The target is a MerR family transcriptional regulator from Deinococcus.

Target sequence: MSAPIPLSIQEAAARLGVSPHTLRYYDREGLLDVPRASGGERRYSERELTLLRFLLHLRGTGMGMAGLRAYMALVREGEHTAPERRALLVAHEREVEARLLELQADLGAIRAKIARYDAHLGCDGAPARPVLDGPVLAAQRAAPPEVNA

Starting antibody Fv (heavy chain H: and light chain L:, each numbered sequentially; target residues carry no prefix): VH: DVQLQESGPSLVKPSQTLSLTCSVTGDSVSRNVWSWIRKFPGNRLEYMGYVTRKGSLAYNPSLKSRISITRDTSKNQYYLDLNSVTTEDTATYYCANNLLEYWGQGTLVTVSA VL: DIVLTQSPATLSVTPGNSVSLSCRASQSVGNWLHWYQQKSHESPRLLIKYASTRMSGIPSRFSGSGSGTDFTLSINSVETEDFGMYFCQQWSSPPFTFGGGTKLEIK

A model of the two together, with the target as the first chain:
């Protein structure tokens, strides 16, 4: 069973699937002002957990610390910054979408190479020269990868 | 404000190569993913392929080795070459950005003897 | 290839009435489905991304719903500028196929 809120840093890290070092780092970098108990230990409420989950999504999708700081600075400034926060997230969404298409194309190139090896290895009796270094990223006319557009 | 404009021939003979240019303004060809789409007579749309920011290519397998997409970052343009065309390649051709938010005006290419 | 079946092929409507356009996928596409409008002599226009997210500048009378295999584009109180072709497209698995379209026309 999960510990009751507010959580310790160890409990919060476990709940979020990260190390306590990650949460200490985020606090040191000023991303989130985590309240402290009388003994000085950090206390993570549902608000902190919700914000941290979102920051971890942004980080996991490739946003750098500067972007995280910019987003959280706007959050701290108040509700009037909602349009700027939205614009920042829309720009990040478009970056992630472009990377998804890049991954799709790269996976297609990998699949095409696997198929060449399958044909080579399945050709019993006559070794063919390996086709290991075909141009995948060339802007010239080349055999297309097996990725459907 | 991103704008795309197709240019190229409106008539191509069978067995020749159809070559189109997309001119991009308001964005850099090297900083985004760029697509080609065509619309056949009878309102059927076909996604033809795209080129990524790193230059990786993805083509619709229905076009097999007939399709080539290239770009020229110095002119801020990207291109479509479709080899060995037949009358079945008659269509309106569109260029578009990632996720097809911005489209060119389209250019009708007729393949006829 | 994922086949998208749009129905009806043609939908005749009096302006002011509401309509729903169907798109059915041959296998699950999650929420990776987009809706486009194409009016005569114009390029397609992205209306709805990811099944239900209305693009900026698209009137609130347009809405999308569904997930998996069954999707609906709804237009409340159709206006005369809404007549034209409507296409769905899946982005779940290459090739990124389109539906055959629904023609929305004045009754």
């Amino acid at each position: 069973m999960s510990a009751p809120i507010p959580l310790s840093i160890q409990e919060a890290a476990a709940r979020l699937g990260v190390s306590p070092h990650t949460l200490r780092y985020y606090d040191r970098e000023g991303l989130l002002d985590v309240p402290r108990a009388s003994g000085g230990e950090r206390r993570y409420s549902e608000r902190e957990l919700t914000l941290l989950r979102f920051l971890l999504h942004l980080r996991g999708t490739g946003m750098g610390m500067a972007g995280l700081r910019a987003y959280m600075a706007l959050v701290r400034e108040g509700e009037h910054t909602a349009p700027e926060r939205r614009a920042l997230l829309v720009a990040h969404e478009r970056e992630v979408e472009a990377r998804l298409l890049e991954l799709q194309a790269d996976l297609g190139a990998i699949r095409a190479k696997i198929a060449r090896y399958d044909a080579h290895l399945g050709c019993d009796g006559a070794p063919a020269r390996p086709v290991l270094d075909g141009p995948v990223l060339a802007a010239q006319r080349a055999a297309p990868p097996e990725v459907n557009a | 404000d991103v704008q795309l404009q197709e240019s190229g021939p409106s008539l191509v003979k069978p067995s020749q190569t159809l070559s189109l240019t997309c001119s991009v303004t308001g964005d850099s060809v090297s900083r985004n993913v760029w697509s080609w789409i065509r619309k056949f007579p009878g309102n059927r749309l076909e996604y033809m392929g795209y080129v990524t920011r790193k230059g990786s290519l993805a083509y619709n397998p229905s076009l097999k080795s007939r399709i080539s997409i290239t770009r020229d970052t110095s002119k801020n343009q990207y291109y479509l070459d479709l080899n060995s065309v037949t009358t079945e390649d008659t269509a309106t051709y569109y260029c578009a950005n990632n996720l097809l938010e911005y489209w060119g005006q389209g250019t009708l290419v007729t393949v006829s003897a | 290839d994922i086949v998208l079946t749009q129905s009806p092929a043609t939908l005749s409507v009096t302006p002011g009435n509401s309509v729903s356009l169907s798109c059915r996928a041959s296998q699950s596409v999650g929420n990776w489905l987009h809706w486009y409008q194409q009016k005569s002599h114009e390029s397609p226009r992205l209306l709805i991304k990811y099944a239900s997210t209305r693009m900026s500048g698209i009137p609130s009378r347009f809405s999308g719903s569904g997930s998996g295999t069954d999707f609906t584009l709804s237009i409340n109180s159709v206006e005369t500028e809404d007549f034209g072709m409507y296409f769905c497209q899946q982005w779940s698995s290459p090739p990124f196929t389109f539906g055959g379209g629904t023609k929305l026309e004045i009754k």

Every structure and outcome here is computed, so each verdict reflects a prediction and not an assay.

The first variant changes H:valine 33 to leucine, in CDR-H1, and the prediction places it below the starting design, which remains the incumbent. H:Val33 rests against Ala98 and Leu101 on a target helix. Leucine is also hydrophobic but reaches further, and may not fit among these neighbours. The variant cannot be placed reliably on the target, so crowding is only a conjecture.

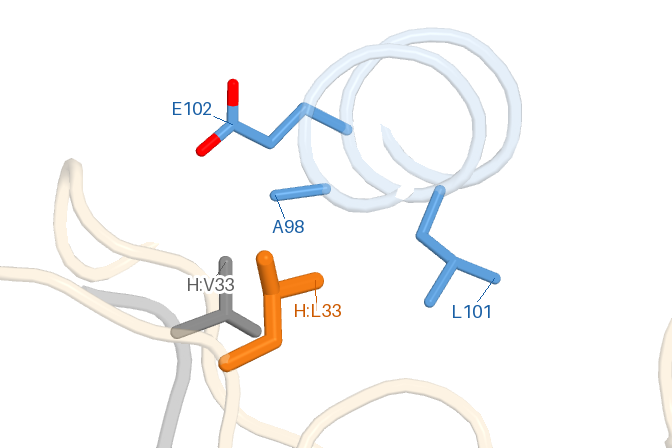
H:valine 33 to leucine beside target Ala98, Leu101 and Glu102, with the old side chain gray, the new one orange and the target blue. These views use one predicted model apiece and draw its polar contacts as dashes; the text follows the consensus of the predictions, so the two can differ.

Once H:serine 56 to valine, H:leucine 99 to phenylalanine and L:tyrosine 50 to lysine are made, the predicted interaction is undermined, and the edits are dropped. In the incumbent, H:Ser56 hydrogen-bonds to Asp106, H:Leu99 lies against Glu97, and L:Tyr50 both contacts and hydrogen-bonds to Glu97. Valine has no hydroxyl, and lysine offers a charge but no ring. Either loss could matter, but no dependable pose emerges to distinguish the edits.

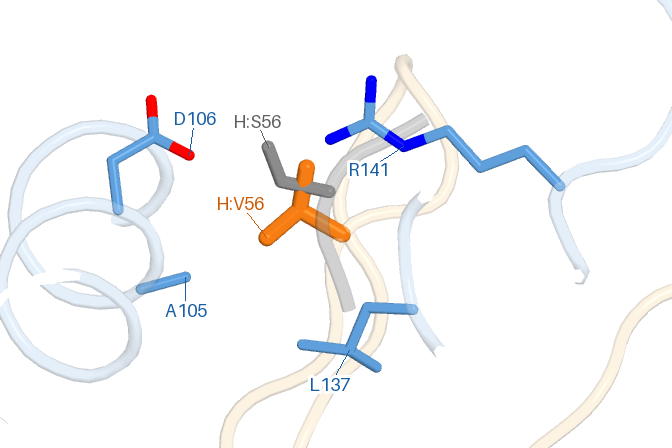
H:serine 56 to valine, with target Ala105, Asp106, Leu137 and Arg141.

When H:serine 56 to aspartate, H:tyrosine 59 to alanine and L:phenylalanine 96 to serine are introduced, the modelled complex is weaker, and the incumbent stands. Aspartate would bring a negative charge close to Asp106. The other edits remove rings that meet Pro144 (H:Tyr59) and Leu101 (L:Phe96). Repulsion and lost nonpolar contact are both plausible, although the binding geometry is unresolved.

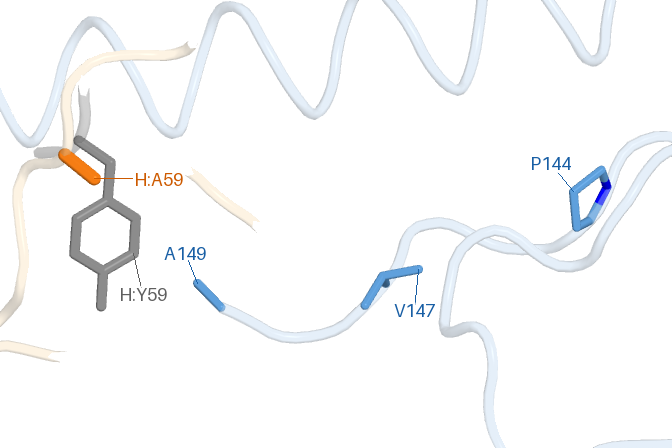
H:tyrosine 59 to alanine, with target Pro144, Val147 and Ala149.

With H:leucine 99 to tyrosine, in CDR-H3, affinity is predicted to increase, and this variant becomes the incumbent. Leucine touches Glu97, whereas tyrosine spans Glu97 and Leu101. The pose shifts, and packing is lost from H:Asn98 and L:Trp91 to Leu101 and from L:Tyr50 to Glu97. The broad ring seems to cover the helix well enough to outweigh these losses.

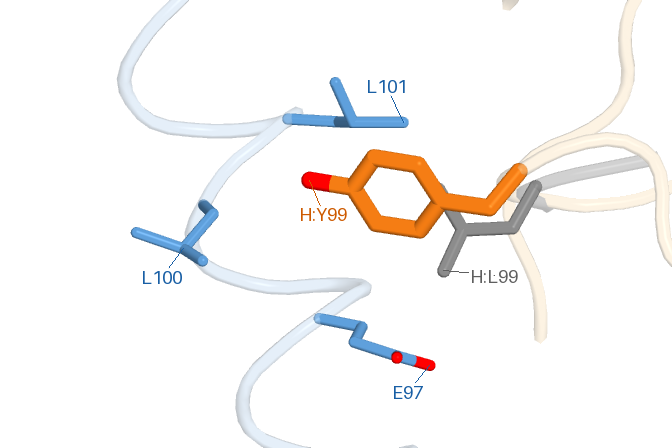
H:leucine 99 to tyrosine, with target Glu97, Leu100 and Leu101.

Evaluating H:valine 33 to leucine on this new background places it far below the incumbent in predicted binding, and it is not kept. The antibody adopts a different pose, in which leucine holds Leu101 but loses Ala98. With its present neighbours, the longer side chain appears hard to accommodate.

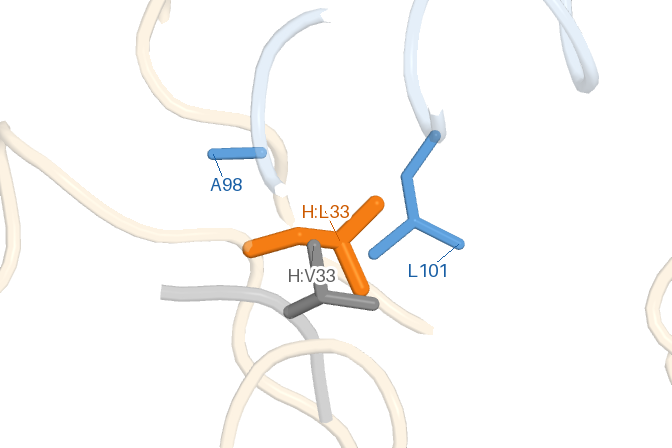
H:valine 33 to leucine, with target Ala98 and Leu101.

Once H:asparagine 98 to glutamine is made, the computed interaction is essentially preserved, so the incumbent stays. Asparagine hydrogen-bonds to the backbone of Glu97. Glutamine, one methylene longer, bonds instead to the backbone of Arg94 and leans on Ala98. The exchange appears roughly even, suggesting that the bond to Glu97 is replaceable.

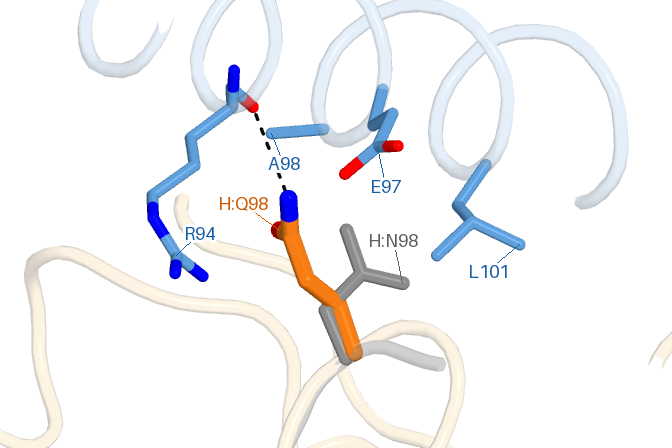
H:asparagine 98 to glutamine, with target Arg94, Glu97, Ala98 and Leu101.

When H:tyrosine 50 to tryptophan, H:arginine 53 to glutamate, H:lysine 54 to histidine and L:proline 94 to leucine are introduced, the predicted complex is much weaker, and all are discarded. In CDR-H2, H:Tyr50 lies on Leu101 and Ala105 and hydrogen-bonds to their backbone, H:Arg53 forms salt bridges with Glu95 and Glu102, and H:Lys54 grazes Glu102. L:Pro94 meets Gln104 and Asn148. Reversing the charge beside the target's glutamates is an obvious suspect, but the edits are confounded and their contacts cannot be modelled with confidence.

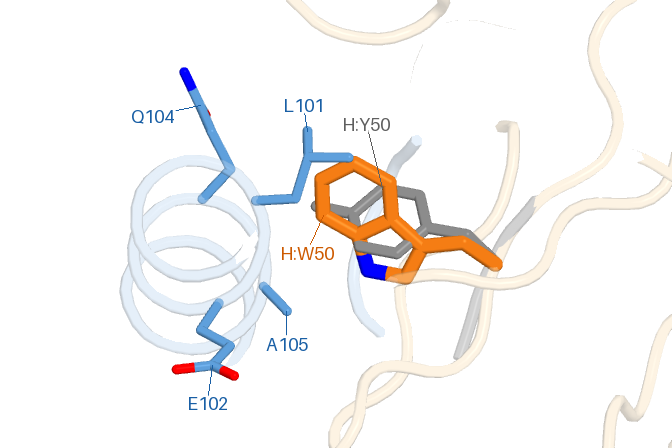
H:tyrosine 50 to tryptophan, laid onto the earlier design's pose, with target Leu101, Glu102, Gln104 and Ala105.

With H:arginine 53 to serine, H:serine 56 to tryptophan and H:alanine 58 to methionine, affinity is expected to fall sharply, and the incumbent is retained. Serine at H:53 hydrogen-bonds to Glu102 but gives up the salt bridges and the contact with Ala98. Tryptophan only brushes Asp106, where the old serine brushed both Ala105 and Asp106. Methionine keeps Ala105 but loses Val147. The pose shifts, and gains elsewhere, including H:Leu57 against Ala142 and L:Trp91 against Leu101, apparently fail to compensate. The missing positive charge is a likely contributor, though it is not isolated.

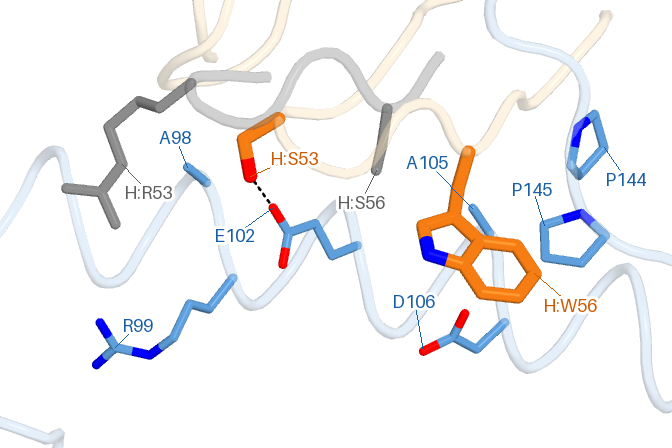
H:serine 56 to tryptophan and H:arginine 53 to serine, with target residues including Ala98, Glu102, Ala105 and Asp106.

The combination of H:valine 33 to phenylalanine, H:leucine 57 to valine, H:tyrosine 99 to phenylalanine and L:proline 94 to leucine is predicted to lie far below the incumbent, and is set aside. It puts a bulky ring where valine meets Ala98 and Leu101, removes the hydroxyl from the ring covering Glu97 and Leu101, and replaces the proline against Gln104. H:Leu57 has only a marginal contact with Ala105 to lose. No trustworthy pose is found, leaving the cause open.

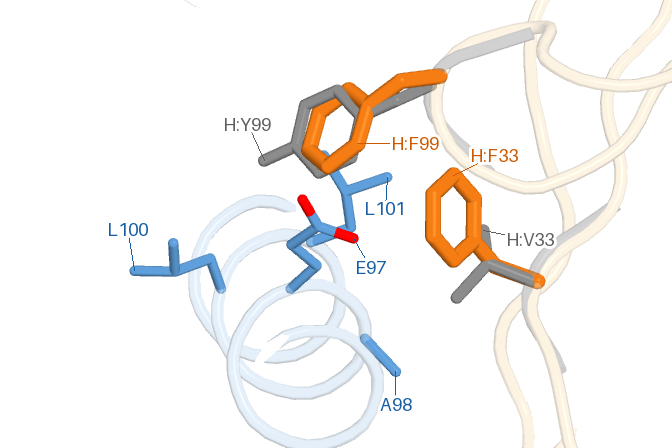
H:tyrosine 99 to phenylalanine and H:valine 33 to phenylalanine, laid onto the earlier design's pose, with target Glu97, Ala98, Leu100 and Leu101.

Once H:arginine 53 to lysine, L:tryptophan 32 to glutamate, L:tyrosine 50 to glutamate and L:phenylalanine 96 to tyrosine are made, the modelled interaction is severely undermined, and none is kept. Lysine retains the charge facing Glu95 and Glu102, though without arginine's broad guanidinium group. The new glutamates replace a ring on hydrophobic Leu100 and a hydrogen-bond donor to acidic Glu97, while tyrosine adds a hydroxyl near Leu101 and Ala149. The acids look poorly matched, but with the pose uncertain, lysine itself cannot be judged.

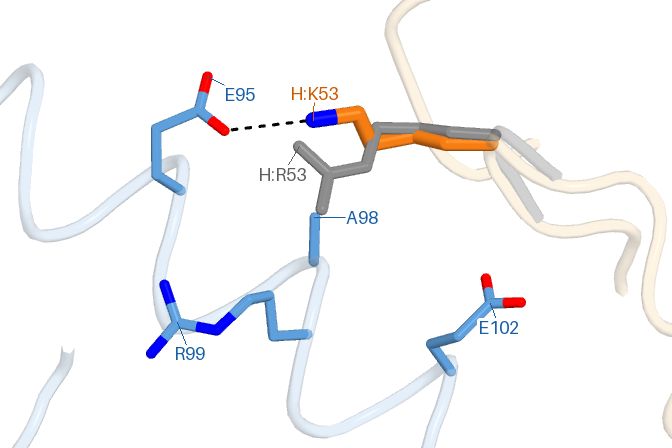
H:arginine 53 to lysine, with target Glu95, Ala98, Arg99 and Glu102.

When H:valine 33 to leucine, H:asparagine 98 to alanine and H:glutamate 101 to aspartate are introduced, the predicted complex is tighter, and all three pass into the new incumbent. Leucine now contacts both Ala98 and Leu101. Alanine surrenders the backbone hydrogen bond to Glu97 and only skims Leu101, while aspartate keeps the salt bridge with Arg94. H:Tyr99 extends its contacts to Arg94 and Ala98, and L:Trp91 regains Leu101, although H:Arg53 leaves Ala98. Since leucine alone is unfavourable on both earlier backgrounds, its value evidently depends on context. The shorter CDR-H3 side chains may make room for it, but no edit can be credited individually.

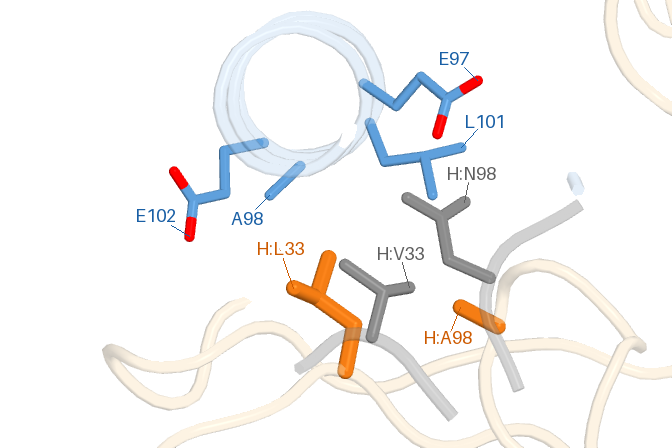
H:valine 33 to leucine and H:asparagine 98 to alanine, with target Glu97, Ala98, Leu101 and Glu102.

With L:serine 92 to lysine, in CDR-L3, predicted affinity stays about the same, and the incumbent is unchanged. Serine has no persistent target contact, and lysine just reaches Gln104 in a shifted pose. A charge at the rim, with no acidic partner, seems to add little.

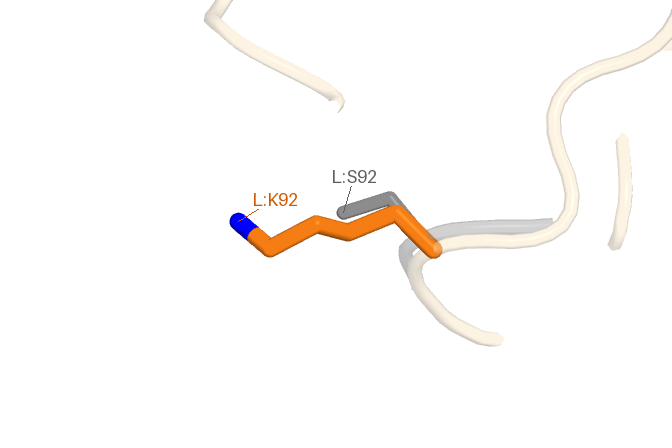
L:serine 92 to lysine, with the old binder laid onto the new pose and no target residue near enough to be drawn.

Combining H:alanine 58 to serine, L:tryptophan 32 to phenylalanine, L:serine 92 to lysine and L:phenylalanine 96 to isoleucine places the variant above the incumbent in predicted binding, and all four are carried forward. Serine keeps Ala105 but releases Ala149, phenylalanine preserves the contact with Leu100, and lysine again grazes Gln104. Isoleucine retains only a faint contact with Leu101 and loses the packing and backbone hydrogen bond to Ala149. As the pose shifts, L:Trp91 gains Glu97 and Leu100, and H:Tyr50 settles on Ala105. Smaller rings and side chains in the light chain may let the antibody trade the target's C-terminus for a closer fit on the helix. The lysine, neutral alone, is unlikely to explain the gain by itself.

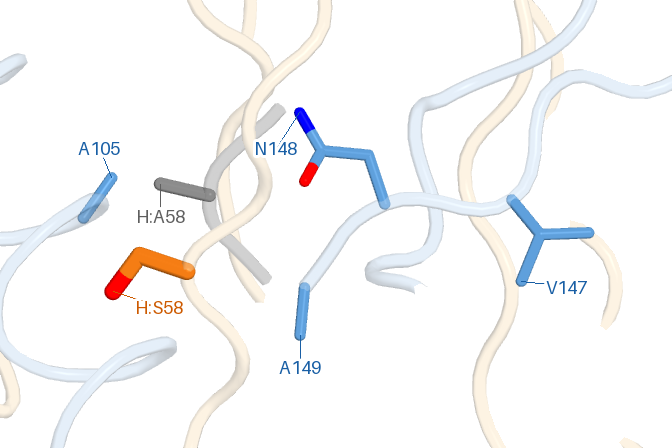
H:alanine 58 to serine, with target Ala105, Val147, Asn148 and Ala149.

Once H:tyrosine 50 to phenylalanine, H:arginine 53 to leucine, L:phenylalanine 32 to isoleucine and L:tyrosine 50 to serine are made, the computed interaction is greatly undermined, and the incumbent stands. The edits remove the hydroxyl suited to bonding with the Leu101 backbone, the charge paired with Glu95 and Glu102, and the rings on Leu100 and Glu97. The variant has no well-defined pose, so these losses cannot be weighed separately.

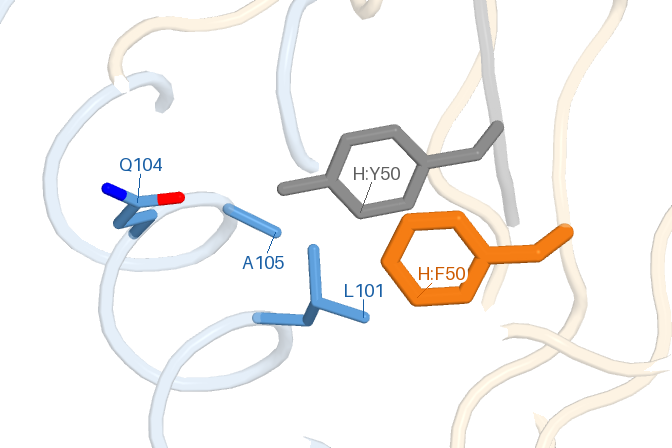
H:tyrosine 50 to phenylalanine, with target Leu101, Gln104 and Ala105.

The best design overall is therefore the thirteenth variant, which carries H:Leu33, H:Ser58, H:Ala98, H:Tyr99, H:Asp101, L:Phe32, L:Lys92 and L:Ile96. It is predicted to bind far better than the start, with moderate confidence in the modelled interface.

Final sequence: VH: DVQLQESGPSLVKPSQTLSLTCSVTGDSVSRNLWSWIRKFPGNRLEYMGYVTRKGSLSYNPSLKSRISITRDTSKNQYYLDLNSVTTEDTATYYCANAYLDYWGQGTLVTVSA VL: DIVLTQSPATLSVTPGNSVSLSCRASQSVGNFLHWYQQKSHESPRLLIKYASTRMSGIPSRFSGSGSGTDFTLSINSVETEDFGMYFCQQWKSPPITFGGGTKLEIK

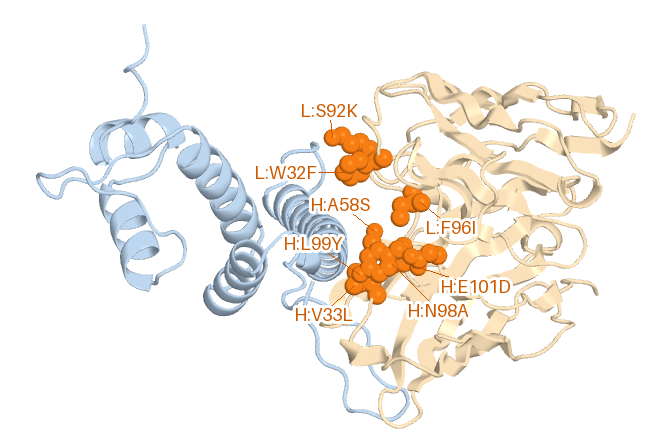
The whole final complex, with the target pale blue, the binder pale orange and side chains that differ from the start as orange spheres.

The predictions favour a binder that covers the target helix from Glu93 to Asp106, with nonpolar and aromatic side chains at the centre. H:Leu33, H:Tyr50, H:Tyr99 and L:Trp91 surround Leu101, L:Phe32 covers Leu100, and L:Pro94 meets Gln104. Tyrosine at H:99 is the only edit shown to improve the prediction alone, whereas leucine at H:33 is favoured only alongside alanine at H:98 and aspartate at H:101.

Around this centre, the favoured design complements the target's polar groups. H:Arg53 pairs with Glu95 and Glu102, H:Asp101 with Arg94, and L:Lys49 with Glu93, while hydroxyls at L:Tyr50 and H:Ser56 serve Glu97 and Asp106. CDR-H2 and the heavy framework also meet the target loop from Ala138 to Arg141, although no variant isolates that contribution. On the evidence of combined edits, the predictions argue against replacing H:Arg53 or either Tyr50, placing acids opposite the target's carboxylates or Leu100, and adding bulk at H:33 without adjusting its surroundings.